Q: How can a small helical binder cover the greasy side chains of a protein surface while accommodating the charged and polar groups among them? The target here is a MarR family transcriptional regulator from Bacillota, and the minibinder has 63 residues.

Target: MHFARYSLSKAKFNALIQLFMTGGQGLTQSELGKKLLVSRANVTRLIDRLEKEGLVVRKGDPDDKRVFQLYLTDRASMLMNTFIPIHNQYVHKIMSVLDTDEKELLITLLDKLKKGLDQC

Starting binder: PTEEEKDARLAGLLIEIALARGEVAERRHEEEGTEEARRDEEEAKETAQEAFFRLMPLLRAMQ

Predicted complex (target, then binder):
Amino acid sequence: MHFARYSLSKAKFNALIQLFMTGGQGLTQSELGKKLLVSRANVTRLIDRLEKEGLVVRKGDPDDKRVFQLYLTDRASMLMNTFIPIHNQYVHKIMSVLDTDEKELLITLLDKLKKGLDQC
Amino acid sequence: PTEEEKDARLAGLLIEIALARGEVAERRHEEEGTEEARRDEEEAKETAQEAFFRLMPLLRAMQ
Repeated sequence: MHFARYSLSKAKFNALIQLFMTGGQGLTQSELGKKLLVSRANVTRLIDRLEKEGLVVRKGDPDDKRVFQLYLTDRASMLMNTFIPIHNQYVHKIMSVLDTDEKELLITLLDKLKKGLDQC
Repeated sequence: PTEEEKDARLAGLLIEIALARGEVAERRHEEEGTEEARRDEEEAKETAQEAFFRLMPLLRAMQ
């Protein structure tokens, strides 16, 4: 919904969230690709589009020109700050289909499942 | 814990489970190398990306 207003794809939005959550530290392309579960080739195309749209910048490492860090532009940071409260309301609306007891039970069961996965 | 905290924790757990499913599917594709296993991996990764998109709780702008 709100995603369509800004002409963002699901992949673009997830990339912006990951970069926003770094608090200005940025990510390499390799790190971003791992966080998004996207192939190296598709990450490169995604970053090219975001850069052309003025949402992301590449900055080279002065010590190694083959390494690039990715950062949000100021414009992208402003868009994310506008979007966050709307997105949080949407998440809470989705979760409200469960009552408090159901949420607590599901959290307990998912915690148990997660611990079982780590041990296998 | 507040209702907001419960919602954030639940969303985080759902995302983690979806990511784990994607990792399992990736390993199976690497081991089998079949077209069916490739499609299953793509589907699991798309599901994880959708879960992250819909459920990522961004309660604060600062960390």

A: Every structure and outcome here comes from computational prediction, with no assay behind it. Each variant is compared with the parent, the best design so far, and substitutions always refer to the binder.

Q: My colleague expects Q49E to bind more poorly than the parent. Is that so?

A: No, predicted binding is comparable. Binder Gln49 hydrogen-bonds to the backbone of target Leu36 and Leu37. Glutamate loses those bonds but keeps a backbone hydrogen bond with target Asn14, suggesting the lost bonds contribute little. The parent stays.

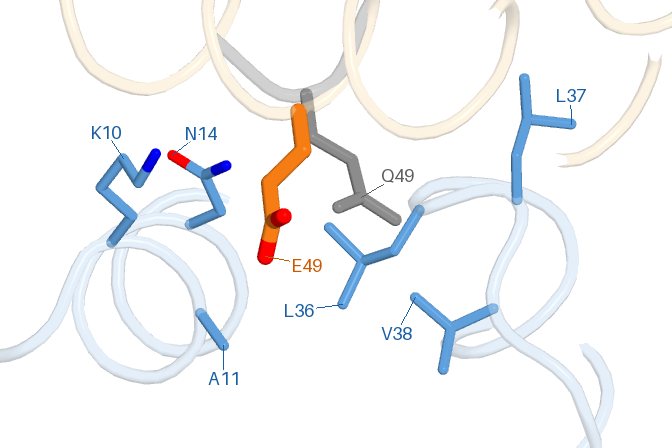
Q49E near target Asn14, Leu36 and Leu37, with the old side chain gray, the new one orange and target residues blue. Here and below, any dashes link polar atoms that lie close in one sampled model; only those that persist from model to model count as bonds in the text.

Q: Would E16L hurt the binder's grip?

A: Yes, it is predicted to weaken binding and is dropped. Binder Glu16 lies against target Lys114 and forms a salt bridge with it. Leucine offers no polar partner for this charged surface, which may be why the variant cannot be placed reliably.

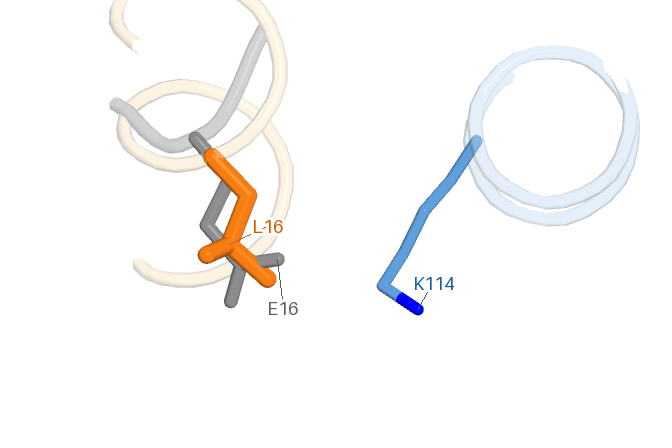
E16L beside target Lys114.

Q: How would L10V with L13P change engagement?

A: Predicted engagement weakens, leaving no dependable pose. Binder Leu10 contacts target Met95, Leu106 and Ile107, while binder Leu13 meets target Ile107, Leu110 and Asp111. Valine has less reach and proline can disrupt a helix, so either could be responsible. Neither is kept.

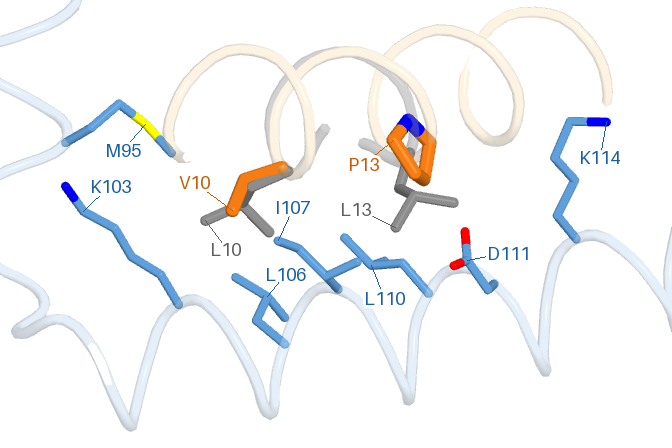
L10V and L13P near target Met95, Leu106, Ile107 and Leu110.

Q: Does Q49F with F53I enhance binding?

A: No, modelled binding falls, the pose becomes uncertain and the parent stands. The pair removes binder Gln49's hydrogen-bonding amide and binder Phe53's ring, which rests on target Lys10 and Phe13. Since glutamate is tolerated at 49, added bulk there or the missing ring seems a likelier cause than the missing amide.

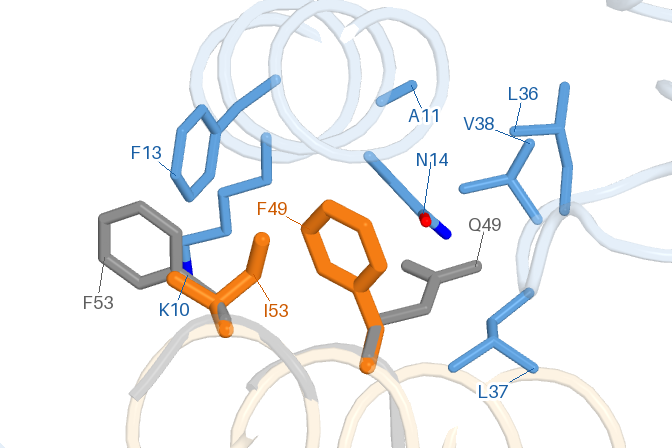
Q49F and F53I near target Lys10, Phe13, Asn14 and Leu37.

Q: Is my colleague justified in expecting poorer binding from L10P with Q63V?

A: Yes, the prediction is poorer, with no reliable placement, so both are dropped. Binder Gln63 only grazes target Met21, whereas binder Leu10 sits in a hydrophobic patch. Proline within the first helix is the stronger suspect, though it is not tested alone.

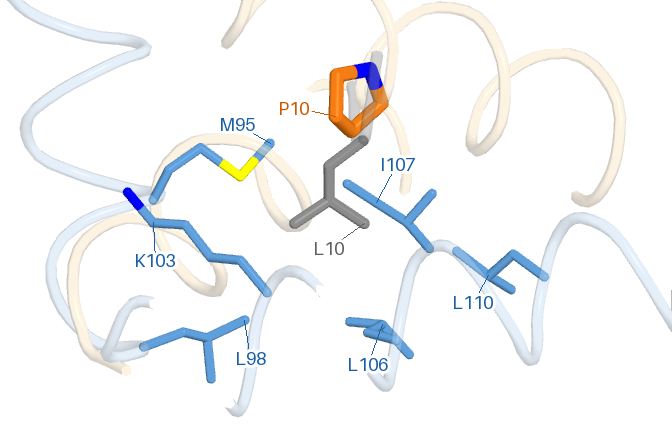
L10P laid onto the parent's pose, near target Met95, Leu106 and Ile107.

Q: Would L58F with L59V loosen the grip?

A: No, binding is expected to hold steady, and the parent stays. Like leucine, binder Phe58 touches target Asn88 and makes a backbone hydrogen bond to it. Neither residue at binder position 59 has a lasting target contact, which may explain the tolerance.

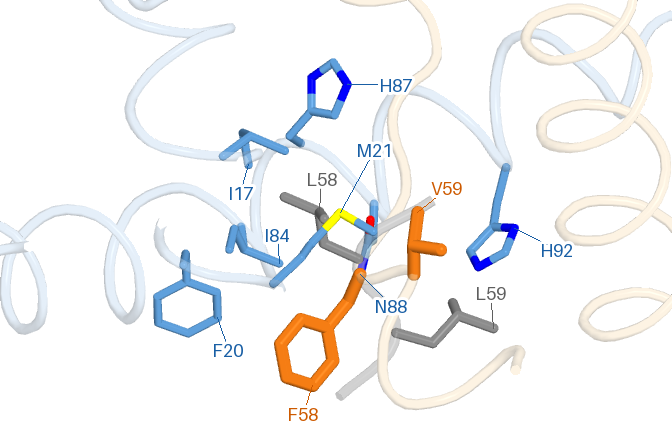
L58F and L59V near target His87, Asn88 and His92.

Q: What would E16Y do to engagement?

A: Computed engagement is about the same, so glutamate stays. Binder Tyr16 still lies against target Lys114 and trades the salt bridge for a hydrogen bond to target Asp118. Given leucine's result, a polar group may matter more here than a charge.

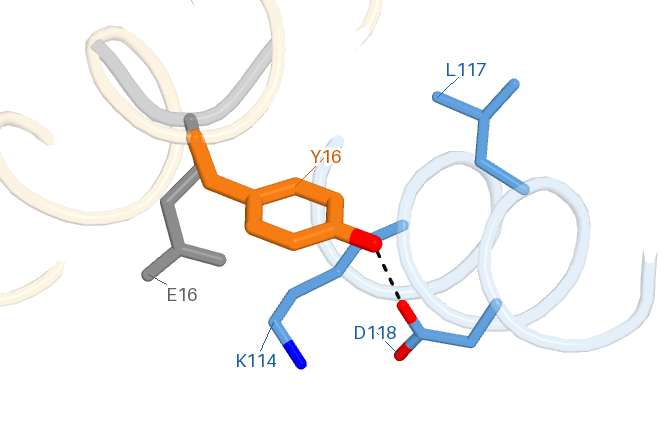
E16Y near target Lys114, Leu117 and Asp118.

Q: Does R54Y with L58I improve binding?

A: No, predicted binding is essentially unaltered, and neither is kept. Binder position 54 exchanges a hydrogen bond to target Tyr90 for a backbone one with His87. Binder Ile58 retains target Asn88 and adds Val91 and His92, without evident net benefit.

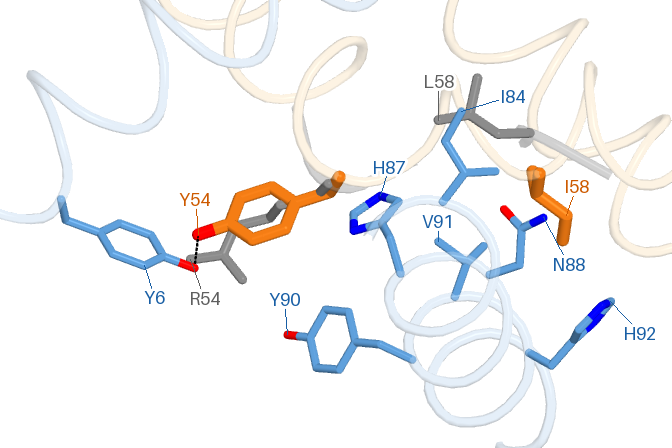
R54Y and L58I near target His87, Asn88, Tyr90 and Val91.

Q: My colleague suspects K6I binds more poorly. What is your view?

A: It is predicted to bind far more strongly and becomes the parent. Binder Lys6 forms a salt bridge with target Glu104; isoleucine instead lies against target Lys103, perhaps suiting its hydrocarbon stem while removing a nearby like charge. Elsewhere, binder Phe52, Pro57 and Leu58 gain contacts with target Leu37, Ile17 and Met95, respectively, while binder Leu19 leaves Leu37.

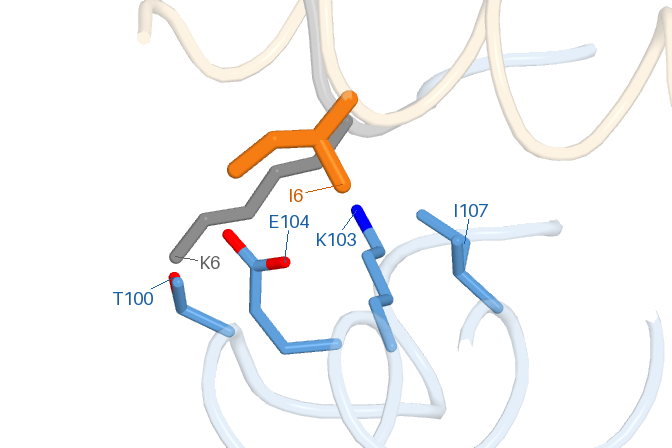
K6I near target Thr100, Lys103 and Glu104.

Q: Would L13Q with F52Y hurt the grip?

A: Yes, predicted binding weakens greatly, and both are dropped. Binder Gln13 hydrogen-bonds to target Ile107's backbone but loses contact with Asp111. Binder Tyr52 shifts from target Leu36 and Leu37 to Asn14 and Lys35, and binder Gln49 loses its bond to Leu37. Poorer hydrophobic coverage at either site could explain it.

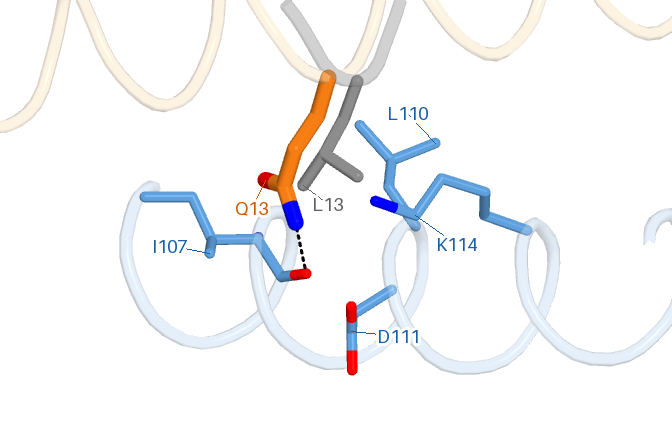
L13Q near target Ile107, Leu110 and Asp111.

Q: How would E4P with R60A alter engagement?

A: Modelled engagement strengthens greatly, making this the parent. Binder Pro4 only brushes target His92, where glutamate rests against it. Binder Ala60 keeps arginine's contact with target Phe20 and adds Met21. A small nonpolar residue may suit that patch, and proline may suit the helix's start, but their contributions cannot be separated.

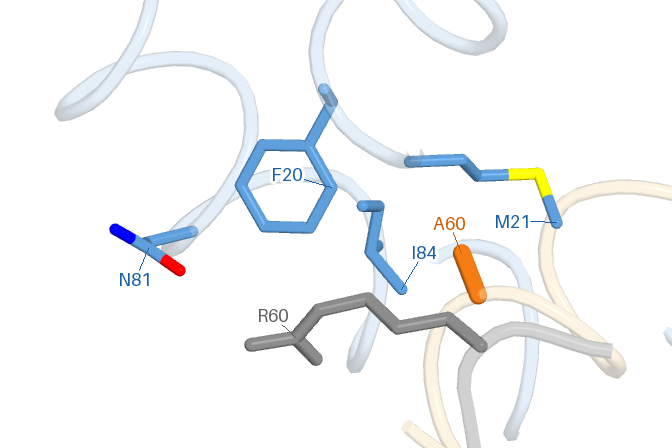
R60A near target Phe20 and Met21.

Q: Does F52Q enhance binding?

A: No, computed binding is about level, so phenylalanine stays. Binder Gln52 gives up target Leu36 and Leu37 for a hydrogen bond to Lys35's backbone. Binder Leu19 and Lys45 now reach target Leu37, and binder Pro57 meets target Ile84, possibly compensating.

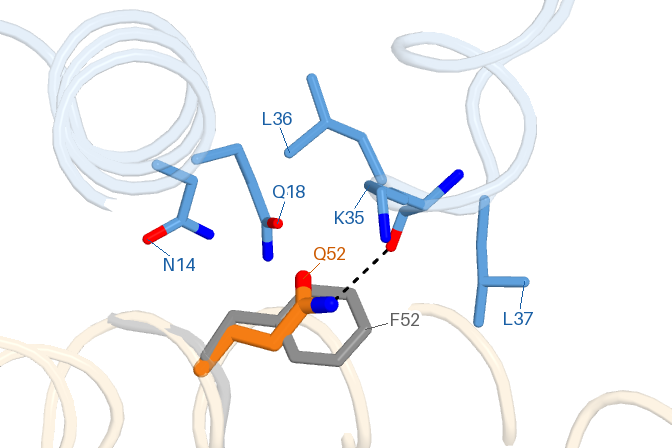
F52Q near target Lys35, Leu36 and Leu37.

Q: Does P1K with A60L bind more poorly, as my colleague expects?

A: Yes, according to the prediction, so neither is kept. Binder position 1 loses a faint contact with target Glu104. Binder Leu60 adds target Ile17 to Phe20 and Met21, but binder Leu13 loses target Lys114. The larger residue at 60 might disturb how the helices sit.

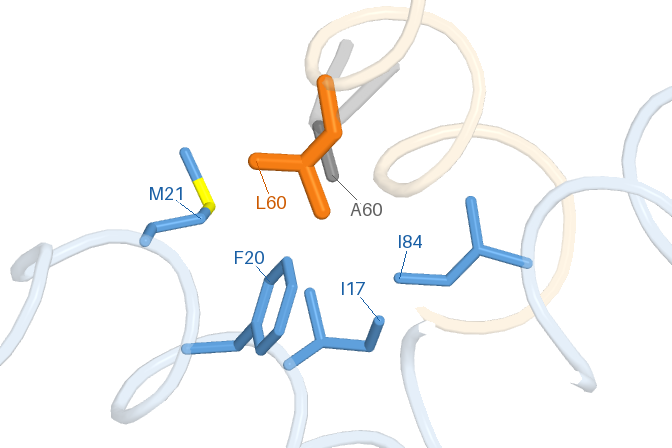
A60L near target Ile17, Phe20 and Met21.

Q: Would E3Y with M56S cost the binder some grip?

A: Yes, modelled binding weakens and the parent stands. Binder Tyr3 loses glutamate's hydrogen bond to target Thr100 and salt bridge with Lys103. Binder Ser56 keeps target Ile17 but no longer reaches Met21. Either loss could matter, and contacts shift elsewhere too.

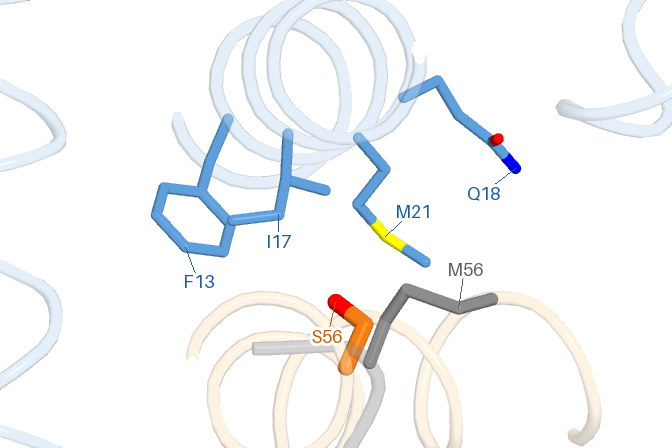
M56S near target Ile17 and Met21.

Q: How would K45E with M56P affect engagement?

A: Predicted engagement weakens sharply, with no trustworthy pose, and both are dropped. Binder Lys45 only skims target Leu37, while binder Met56 covers target Ile17 and Met21. Proline plausibly removes that packing and distorts the second helix, though the charge reversal may contribute.

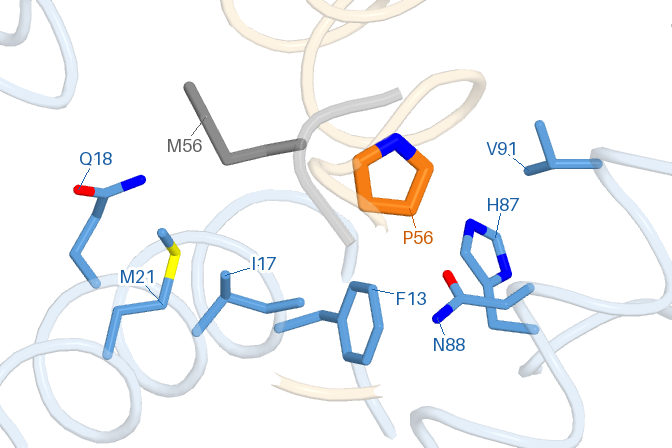
M56P near target Ile17, Met21 and His87.

Q: Does L13R with I17V strengthen binding?

A: Yes, predicted binding improves, and this becomes the parent. Binder Arg13 keeps contact with target Ile107 and Leu110 and forms a salt bridge with Asp111, so its long stem and charged tip seem to suit this boundary. Binder Val17 adds target Leu110 to Leu113 and Lys114. Binder Arg9 switches its salt bridge from target Asp111 to Glu104, while binder Glu16 loses its own and sits near the like-charged Asp111. Neither substitution can be credited alone.

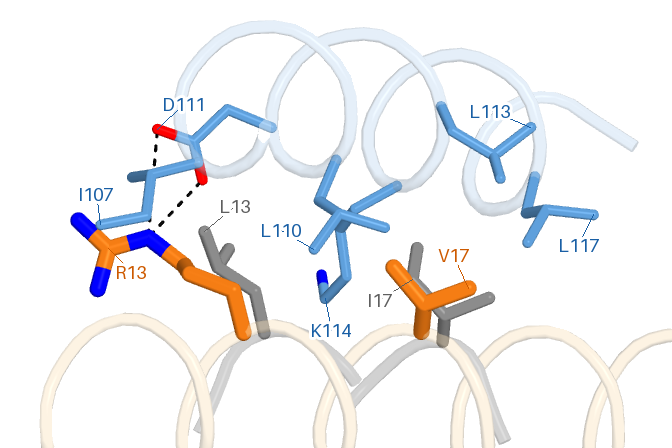
L13R and I17V near target Ile107, Leu110, Asp111 and Leu113.

Q: My colleague thinks L14E should bind less well. Do you agree?

A: No, predicted binding is comparable, and leucine stays. Binder Glu14 nearly loses leucine's contact with target Leu110. Elsewhere, gains such as binder Arg21 against target Leu117 may offset losses such as binder Ala60 against target Phe20.

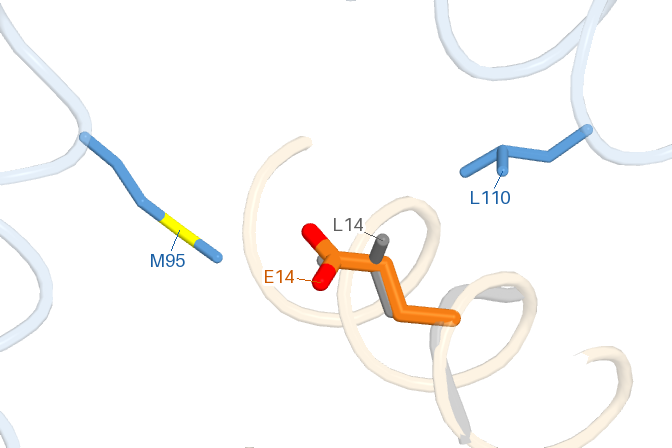
L14E near target Met95 and Leu110.

Q: Would L10V with L58R hurt the grip?

A: Yes, computed binding is far weaker, so both are dropped. Binder Val10 trades target Leu106 for Lys103. Binder Arg58 keeps its backbone hydrogen bond but loses leucine's packing against target Asn88, Val91, His92 and Met95, while binder Phe52 leaves target Leu36 and Leu37. Lost hydrophobic contact is a likely cause, with each substitution's share unknown.

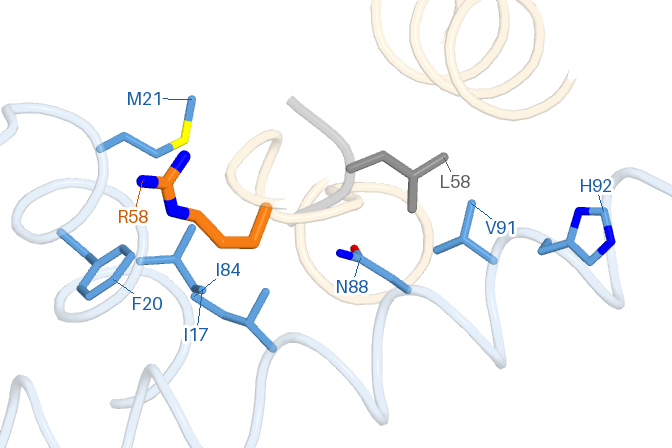
L58R near target Asn88, Val91 and His92.

Q: Which design ranks best overall?

A: The one carrying E4P, K6I, L13R, I17V and R60A, which is predicted to bind far better than the start.

Its sequence: PTEPEIDARLAGRLIEVALARGEVAERRHEEEGTEEARRDEEEAKETAQEAFFRLMPLLAAMQ

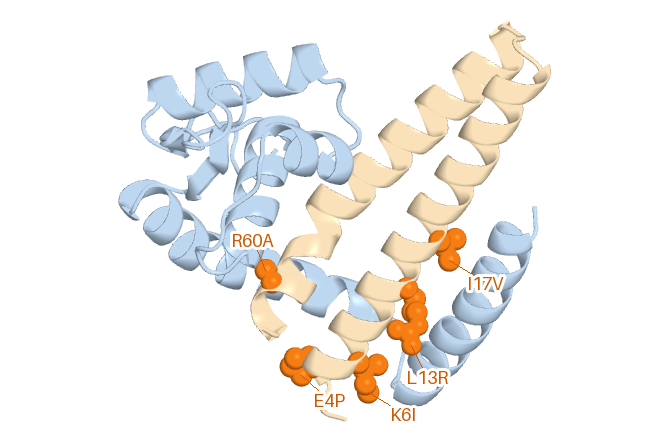
The final complex, with the target pale blue, the binder pale orange and side chains that differ from the start as orange spheres.

Q: What does this target want from a binder?

A: On the binder's first helix, the predictions favor nonpolar Ile6, Leu10 and Val17 along the target surface from Met95 to Lys114, with Ile6 the only gain isolated by a single substitution. Complementary charges border them: binder Glu3 and Asp7 pair with target Lys103, and binder Arg13 with target Asp111. Binder position 16 appears to prefer a side chain able to hydrogen-bond.

On the second helix, they favor binder Phe53 against target Phe13, binder Met56 and Pro57 over target Ile17, a hydrophobic residue at 58 near target Val91, and a small one at 60 beside target Phe20 and Met21. Binder positions 14, 49 and 52 each tolerate a polar replacement. Although the evidence comes from paired substitutions, the predictions argue against proline at binder positions 10, 13 and 56, shorter side chains at 10 and 56, arginine at 58 and bulk at 60.